# Editing a nanobody against a Solobacterium PRD domain-containing protein

The target is a PRD domain-containing protein from Solobacterium, possibly just one domain of it: MIDKNSIIERLDILREANIISPTVRKKSELVVNRFLDISDDFDQEKMDVFCVHLAIALSRVEKGECESETDENIVAEIKKNGNYNEASKILNEIEDLFQMEIPEGEKILLLIHICNLLER

The starting nanobody (VHH): QVQLQESGGGLVQPGGSLRLSCIASGRTDDIYLSGWFRQVPGKERTFVSGILWDDGSAYYVNSVKGRFTISRDRAKNTVYLQMNSLKPEDTAVYYCAALGLESAALYWGQGTQVTVSS

Predicted complex (target, then binder):
């Protein structure tokens, strides 16, 4: 069972420190709510990590400041992950929900965290 | 595990200065963001200033810009808040906080009292 207050506290710290905008804080919470609606079987620590990295990634996308490089070996390895297709589908749903295009470098980083979260 | 210990609070007259310190101990290599929050009794804790450990980028709430300066000393695992031109409205308990990036762990100090009064 996930303690949502743990997640909210982290999002609030990032927002109050002006690392993320009010818009990103809101989007991040909506994404987390979607995950909690799908399953109550997620690991708390992995969810906390995913949420922090999601918020920071969305902030970079909002500012037009993308991660600059993606290691080819990391890309190849994540595509072999048994959860890759499900994680990709989730990421596409996030893009559709917010009407945004996430740059490929950011997608790869988020896919790593989503795949870790989906590890049963 | 990270432990945070604040020091440097006290009683000071308006226009005075104080320097707060926050020493981090334990597994400090994951710290991403450190900062200061303050709380007046009966009110919510609010952000004052933060610093990114990686590049030293500093952030301030508008009411303290130009008066407060946050800094870090990597060798001592210490974050400082230099508070100049203090006003009665700066009176609060000041808390140090640290957020880990890889762990998403959030740590708080126990707080140090700052009182600005004539």
């Amino acid at each position: 069972m996930i303690d949502k207050n743990s997640i909210i506290e982290r999002l609030d710290i990032l927002r109050e420190a002006n690392i993320i905008s009010p818009t990103v804080r809101k989007k991040s919470e909506l994404v987390v709510n979607r995950f909690l609606d799908i399953s109550d079987d997620f690991d708390q620590e992995k969810m906390d990590v995913f949420c922090v990295h999601l918020a920071i990634a969305l902030s970079r996308v909002e500012k037009g400041e993308c991660e600059s490089e993606t290691d080819e070996n990391i890309v190849a390895e994540i595509k072999k992950n048994g959860n890759y297709n499900e994680a990709s589908k989730i990421l596409n749903e996030i893009e559709d929900l917010f009407q945004m295009e996430i740059p490929e470098g950011e997608k790869i980083l988020l896919l790593i965290h989503i795949c870790n979260l989906l590890e049963r | 595990q990270v432990q945070l210990q604040e020091s440097g609070g006290g009683l000071v007259q308006p226009g005075g200065s104080l320097r707060l310190s926050c020493i981090a101990s334990g597994r400090t290599d994951d710290i991403y963001l450190s900062g200061w929050f303050r709380q007046v009794p009966g009110k919510e804790r609010t952000f004052v200033s933060g610093i990114l450990w990686d590049d030293g980028s500093a952030y301030y709430v508008n009411s303290v810009k130009g008066r407060f300066t946050i800094s870090r000393d990597r060798a001592k695992n210490t974050v400082y808040l230099q508070m100049n031109s203090l006003k009665p409205e700066d009176t609060a308990v000041y808390y140090c906080a640290a957020l880990g990036l890889e762990s998403a762990a959030l740590y708080w100090g126990q707080g140090t009292q700052v009182t600005v009064s004539s």

The site is mostly helical. One stretch of the target runs from Glu9 to Ala17 and continues into a loop carrying Ile19, while another supplies Asp48, Val49, Val52, His53 and Ile56. The nanobody meets it with all three CDRs and framework residues Phe37, Phe47 and Trp108.

All structures and outcomes here are predictions from modelled interfaces, not measurements. Numbering is sequential along each chain, with no antibody scheme. Each round edits the running best and is compared with it, and only a variant that ranks better is carried forward.

## Round 1: L106I

L106I ranks about the same as the start. In CDR3, leucine rests against target Glu9 and Ile13. Isoleucine keeps both and adds Arg10, while binder Phe37 loses touch with target Ile13, so the changes may cancel out.

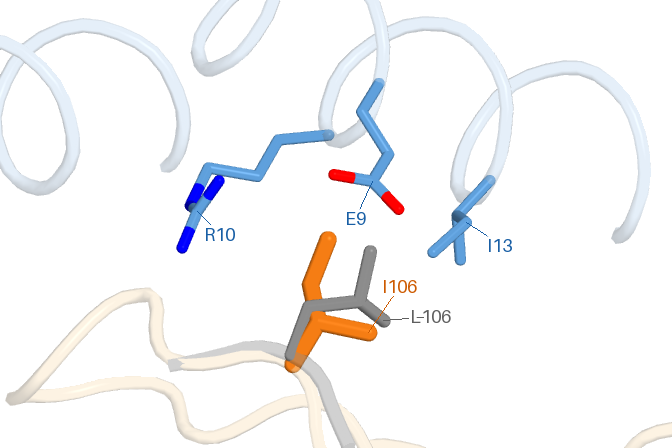
L106I beside target Glu9, Arg10 and Ile13, with the old side chain gray, the new one orange and target residues blue. The close-ups each come from a single predicted structure, whose polar contacts are dashed; a bond that most other predictions lack is treated as absent in the text.

## Round 2: Y59N + S103I + A105T

Y59N + S103I + A105T is predicted to impair binding. CDR2 position 59 trades its packing against target Ile19 for contact with Ala17 and a hydrogen bond to that residue's backbone. Both CDR3 positions stay at the fringe, and no single edit can be blamed.

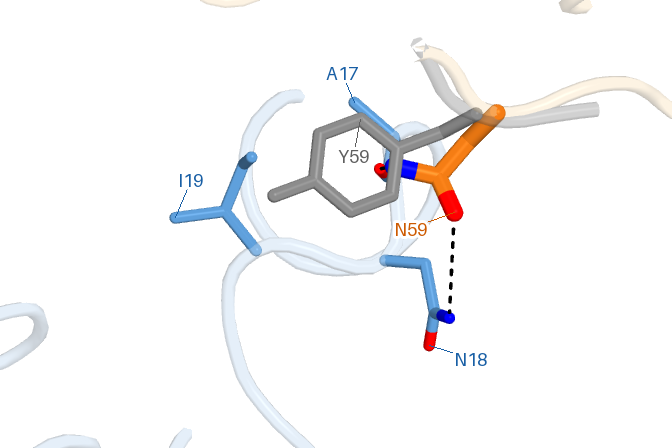
Y59N near target Ala17, Asn18 and Ile19.

## Round 3: L101E

L101E ranks far worse. Leu101 in CDR3 lies against target His53 and hydrogen-bonds to it through the backbone. With glutamate, the nanobody cannot be placed reliably, perhaps because a charge is costly to bury here.

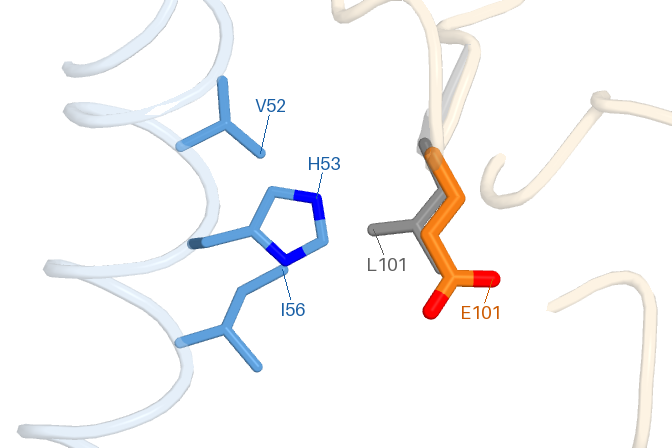
L101E with target Val52, His53 and Ile56.

## Round 4: Y32F + S34M + A58T

Together, Y32F + S34M + A58T are expected to hurt. Without its hydroxyl, the CDR1 ring at 32 contacts target Leu14 and Ile19 in place of Ile56. Losing Ile56 may matter, though the other edits, which make no lasting target contact, could act indirectly.

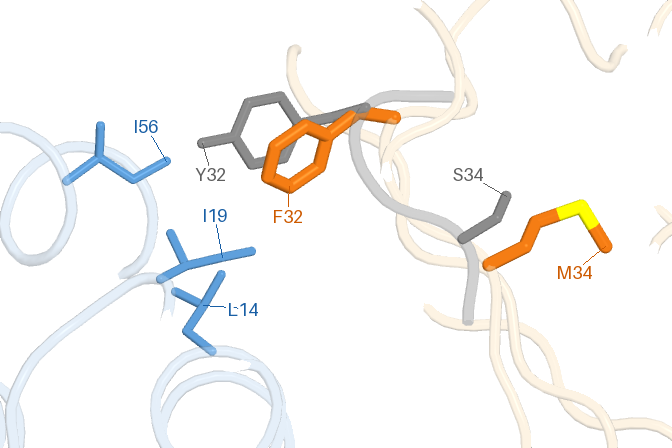
Y32F and S34M with target Leu14, Ile19 and Ile56.

## Round 5: L33F + A104R + L106F

L33F + A104R + L106F ranks far worse and leaves the binding mode uncertain. Beforehand, binder Leu33 touches target Ala17 and Ile19, and Leu106 touches target Glu9 and Ile13. Binder Ala104 nestles among target Asp48, Val49 and Val52, with a backbone hydrogen bond to Arg10. Arginine may be too large there, but all three edits add bulk.

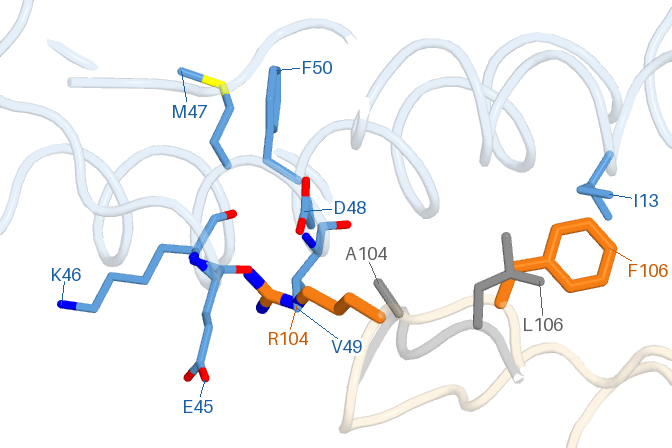
A104R and L106F laid onto the earlier design's pose, near target Ile13, Asp48 and Val49.

## Round 6: Y32L + L101F + A104G

Y32L + L101F + A104G is predicted to impair binding severely. It alters the side chains facing target Ile56, His53 and the Val49/Val52 patch at once, and no dependable complex emerges. None of the replacements is charged, so shape or loop flexibility may be the problem.

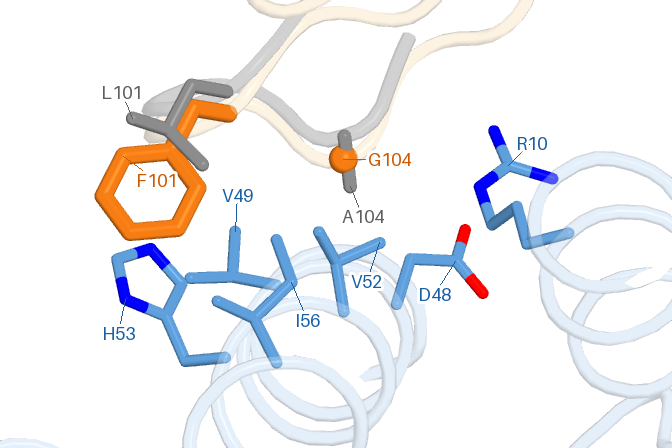
A104G and L101F amid target Arg10, Val49, Val52 and His53.

## Round 7: L52Y

On its own, L52Y ranks far worse. Leu52 in CDR2 leans on target Ile19, whereas the tyrosine variant has no convincing placement. The larger ring plausibly does not fit beside the target loop.

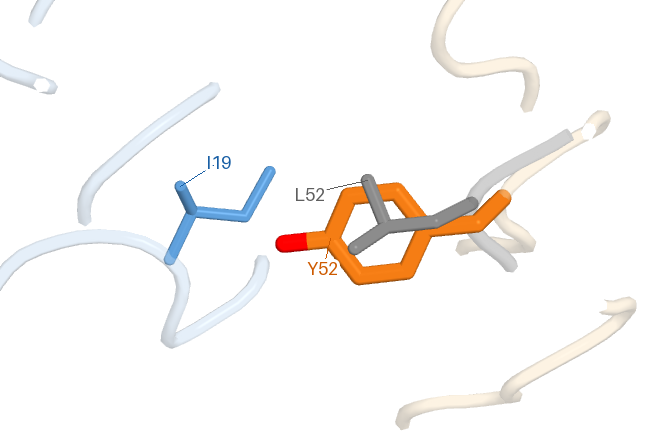
L52Y next to target Ile19.

## Round 8: A105Y

A105Y is expected to hurt. The CDR3 alanine only grazes target Arg10, while tyrosine packs against target Glu45 and hydrogen-bonds to it. These gains do not explain the result, a reminder that extra contacts need not make a better design.

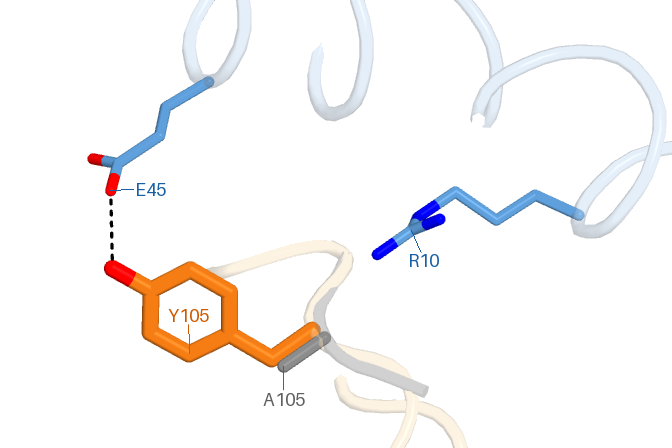
A105Y with target Arg10 and Glu45.

## Round 9: L101Q

With L101Q, the design ranks far worse. The backbone hydrogen bond to target His53 survives, but the packing against it disappears. Since glutamine is neutral, charge alone seems an incomplete explanation for round 3. Both variants probably miss leucine's nonpolar surface.

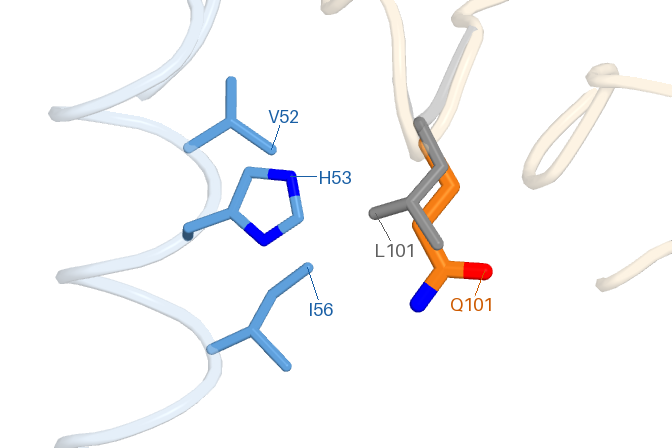
L101Q beside target Val52, His53 and Ile56.

## Round 10: L33R + L101S + E102D

L33R + L101S + E102D is expected to hurt badly, and its interface cannot be modelled with confidence. The leucines facing target Ala17, Ile19 and His53 become charged or polar, and a peripheral glutamate shortens. Losing binder Leu101 might suffice, but this round does not isolate it.

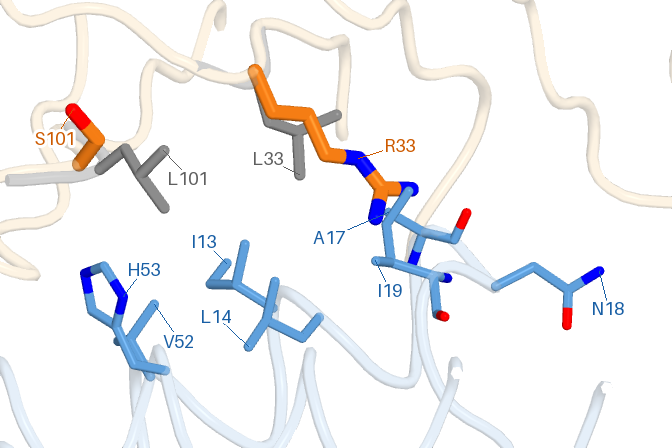
L33R and L101S superimposed on the earlier design's pose, near target Ala17, Ile19 and His53.

## Round 11: S103G

S103G leaves the ranking essentially unchanged and is not kept. Serine and glycine both just brush target Val49, suggesting that this CDR3 hydroxyl contributes little.

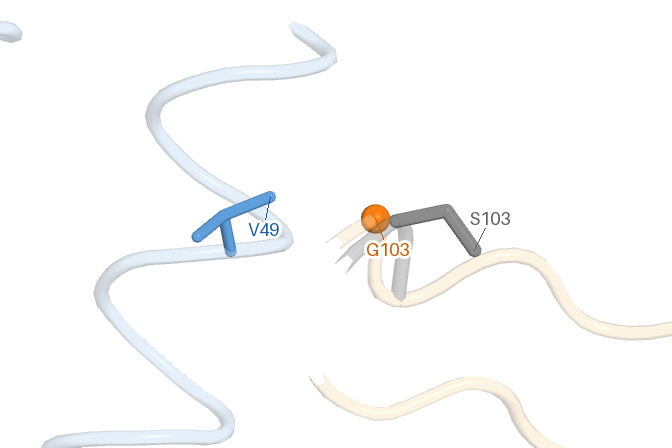
S103G near target Val49.

## Round 12: L52N + L99P + E102L

L52N + L99P + E102L ranks far worse, with no trustworthy pose. It removes leucines that contact target Ile19 and Leu14, along with a charge at the rim. Proline could also distort CDR3, but these effects cannot be separated.

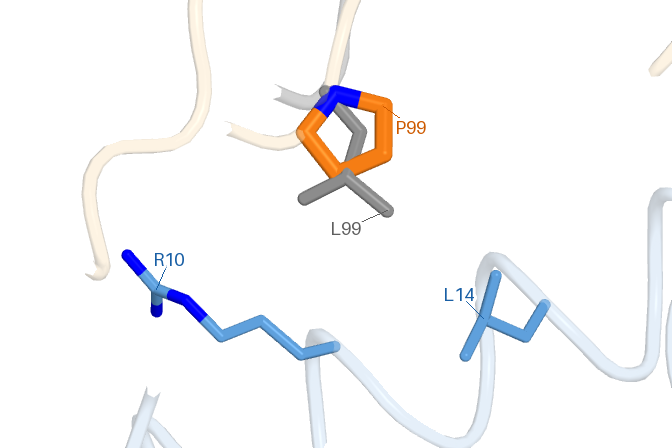
L99P with target Arg10 and Leu14.

## Round 13: Y32W

Y32W is predicted to improve binding and becomes the running best. Tyrosine contacts target Ile56, while tryptophan spans Leu14, Ile19 and Ile56. The broad indole appears to bridge a hydrophobic patch that phenylalanine only partly covers in round 4. Elsewhere, binder Trp108 gains a hydrogen bond to target Glu9, and binder Leu99 loses contact with target Leu14.

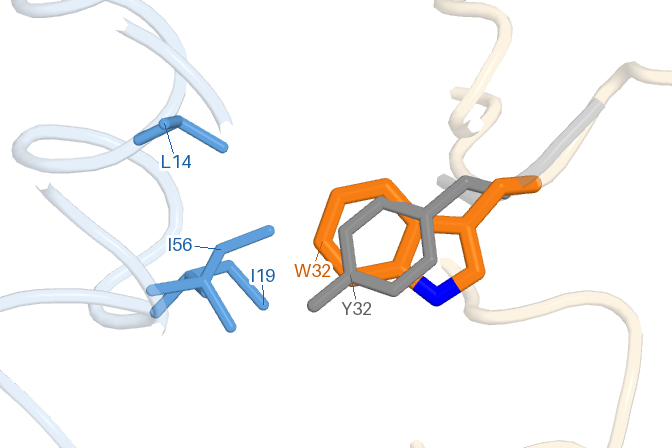
Y32W among target Leu14, Ile19 and Ile56.

## Round 14: E102Y

Added to the Trp32 design, E102Y ranks worse. Either CDR3 side chain only skims target Val49 and His53. Binder Trp108 loses its hydrogen bond to target Glu9, so the cost may be indirect.

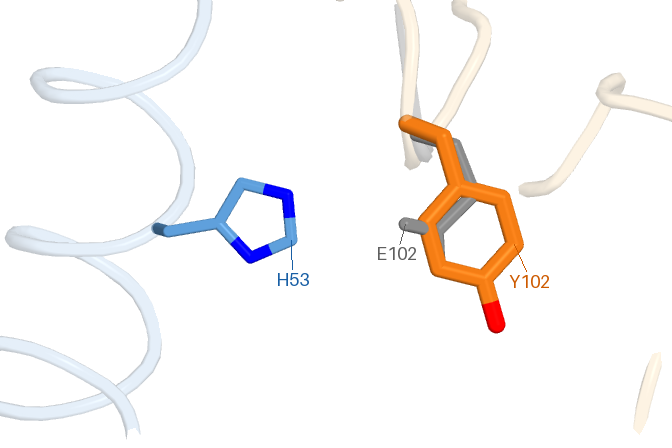
E102Y beside target His53.

## Round 15: L101T + A104M + L106Q

L101T + A104M + L106Q is predicted to impair binding greatly, and no reliable arrangement is found. The leucines against target His53 and Ile13 turn polar, and the alanine beside target Val49 and Val52 grows. Lost packing and crowding are both plausible causes.

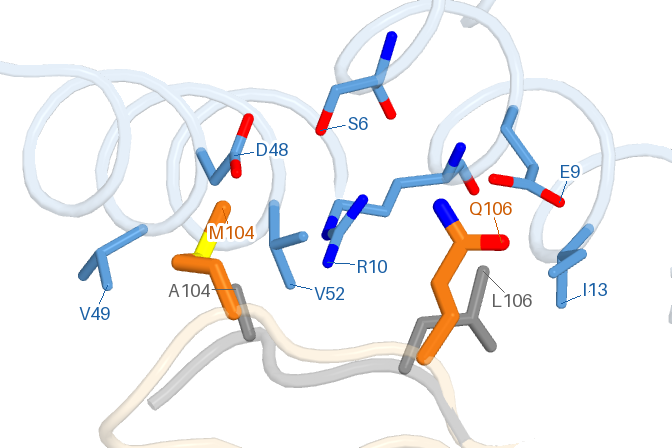
A104M and L106Q laid onto the earlier design's pose, with target Glu9, Ile13, Val49 and Val52.

## Round 16: L52V + E102R + S103E

L52V + E102R + S103E ranks far worse. Before and after, these positions make only glancing contact with target Ile19, Val49 or His53. The contacts do not explain the drop, though rearranged CDR3 charges or a shorter CDR2 side chain could contribute.

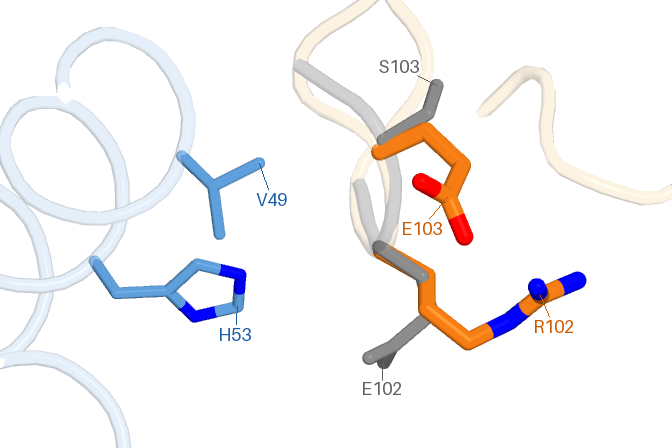
E102R and S103E near target Val49 and His53.

## Round 17: L33F

L33F is expected to help and joins Y32W in the running best. By now the CDR1 leucine contacts only target Ile19, whereas phenylalanine also reaches Ile13 and Ala17, probably covering more nonpolar surface. This hints that the other edits drive the loss in round 5, although the background there differs.

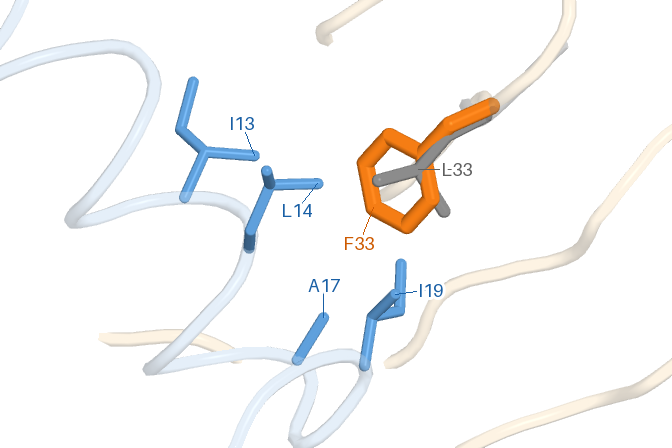
L33F with target Ile13, Leu14, Ala17 and Ile19.

## Round 18: F33L + D55S + Y59T

F33L + D55S + Y59T ranks better and is carried forward. The restored Leu33 keeps only target Ala17, and CDR2 position 55 has no persistent contact either way. Thr59 gives up tyrosine's contact with target Ile19 to touch Ala17 and hydrogen-bond to its backbone, while binder Leu52 settles against target Ile19 again.

It is tempting to credit the hydrogen bond, but Asn59 makes one too in round 2, where the variant ranks worse. The gain belongs to the combination, and it does not show that leucine beats phenylalanine at 33.

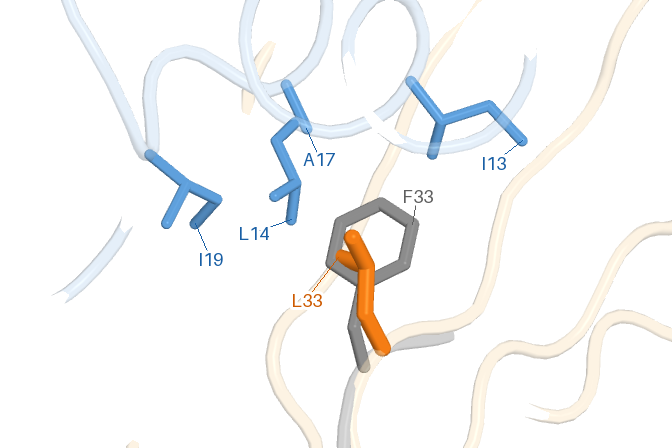
F33L with target Ile13, Leu14, Ala17 and Ile19.

## The resulting design

The overall best is Y32W + D55S + Y59T, which ranks far better than the start and has a confidently predicted interface.

Its sequence: QVQLQESGGGLVQPGGSLRLSCIASGRTDDIWLSGWFRQVPGKERTFVSGILWDSGSATYVNSVKGRFTISRDRAKNTVYLQMNSLKPEDTAVYYCAALGLESAALYWGQGTQVTVSS

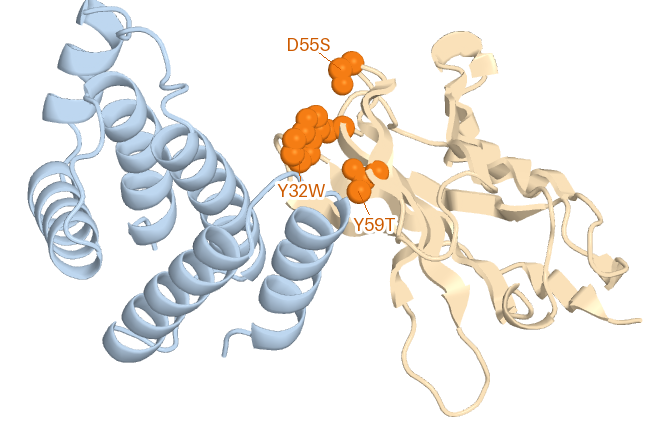
The final complex, with the target pale blue, the binder pale orange and the side chains changed by Y32W + D55S + Y59T as orange spheres.

## What this target wants from a binder

The predictions favor well-fitted nonpolar side chains, supported by hydrogen bonds. In CDR1, that means tryptophan at 32 across target Leu14, Ile19 and Ile56, and leucine or phenylalanine at 33. In CDR2, they favor Leu52 against target Ile19, and Thr59 at target Ala17 as part of a set with Ser55 and Leu33.

In CDR3, the clearest preference is for Leu101 against target His53. Leucine or isoleucine suits 106, and alanine seems to suit 104, though it is only changed alongside other edits. Framework Phe37, Phe47 and Trp108 complete the modelled interface along target Glu9 to Ala17, with no alternatives tested.

The predictions argue against polar replacements at binder position 101 and tyrosine at 52, 102 or 105. They also suggest caution at the rim: binder Glu102 hardly meets the target, yet every variant that replaces it ranks worse.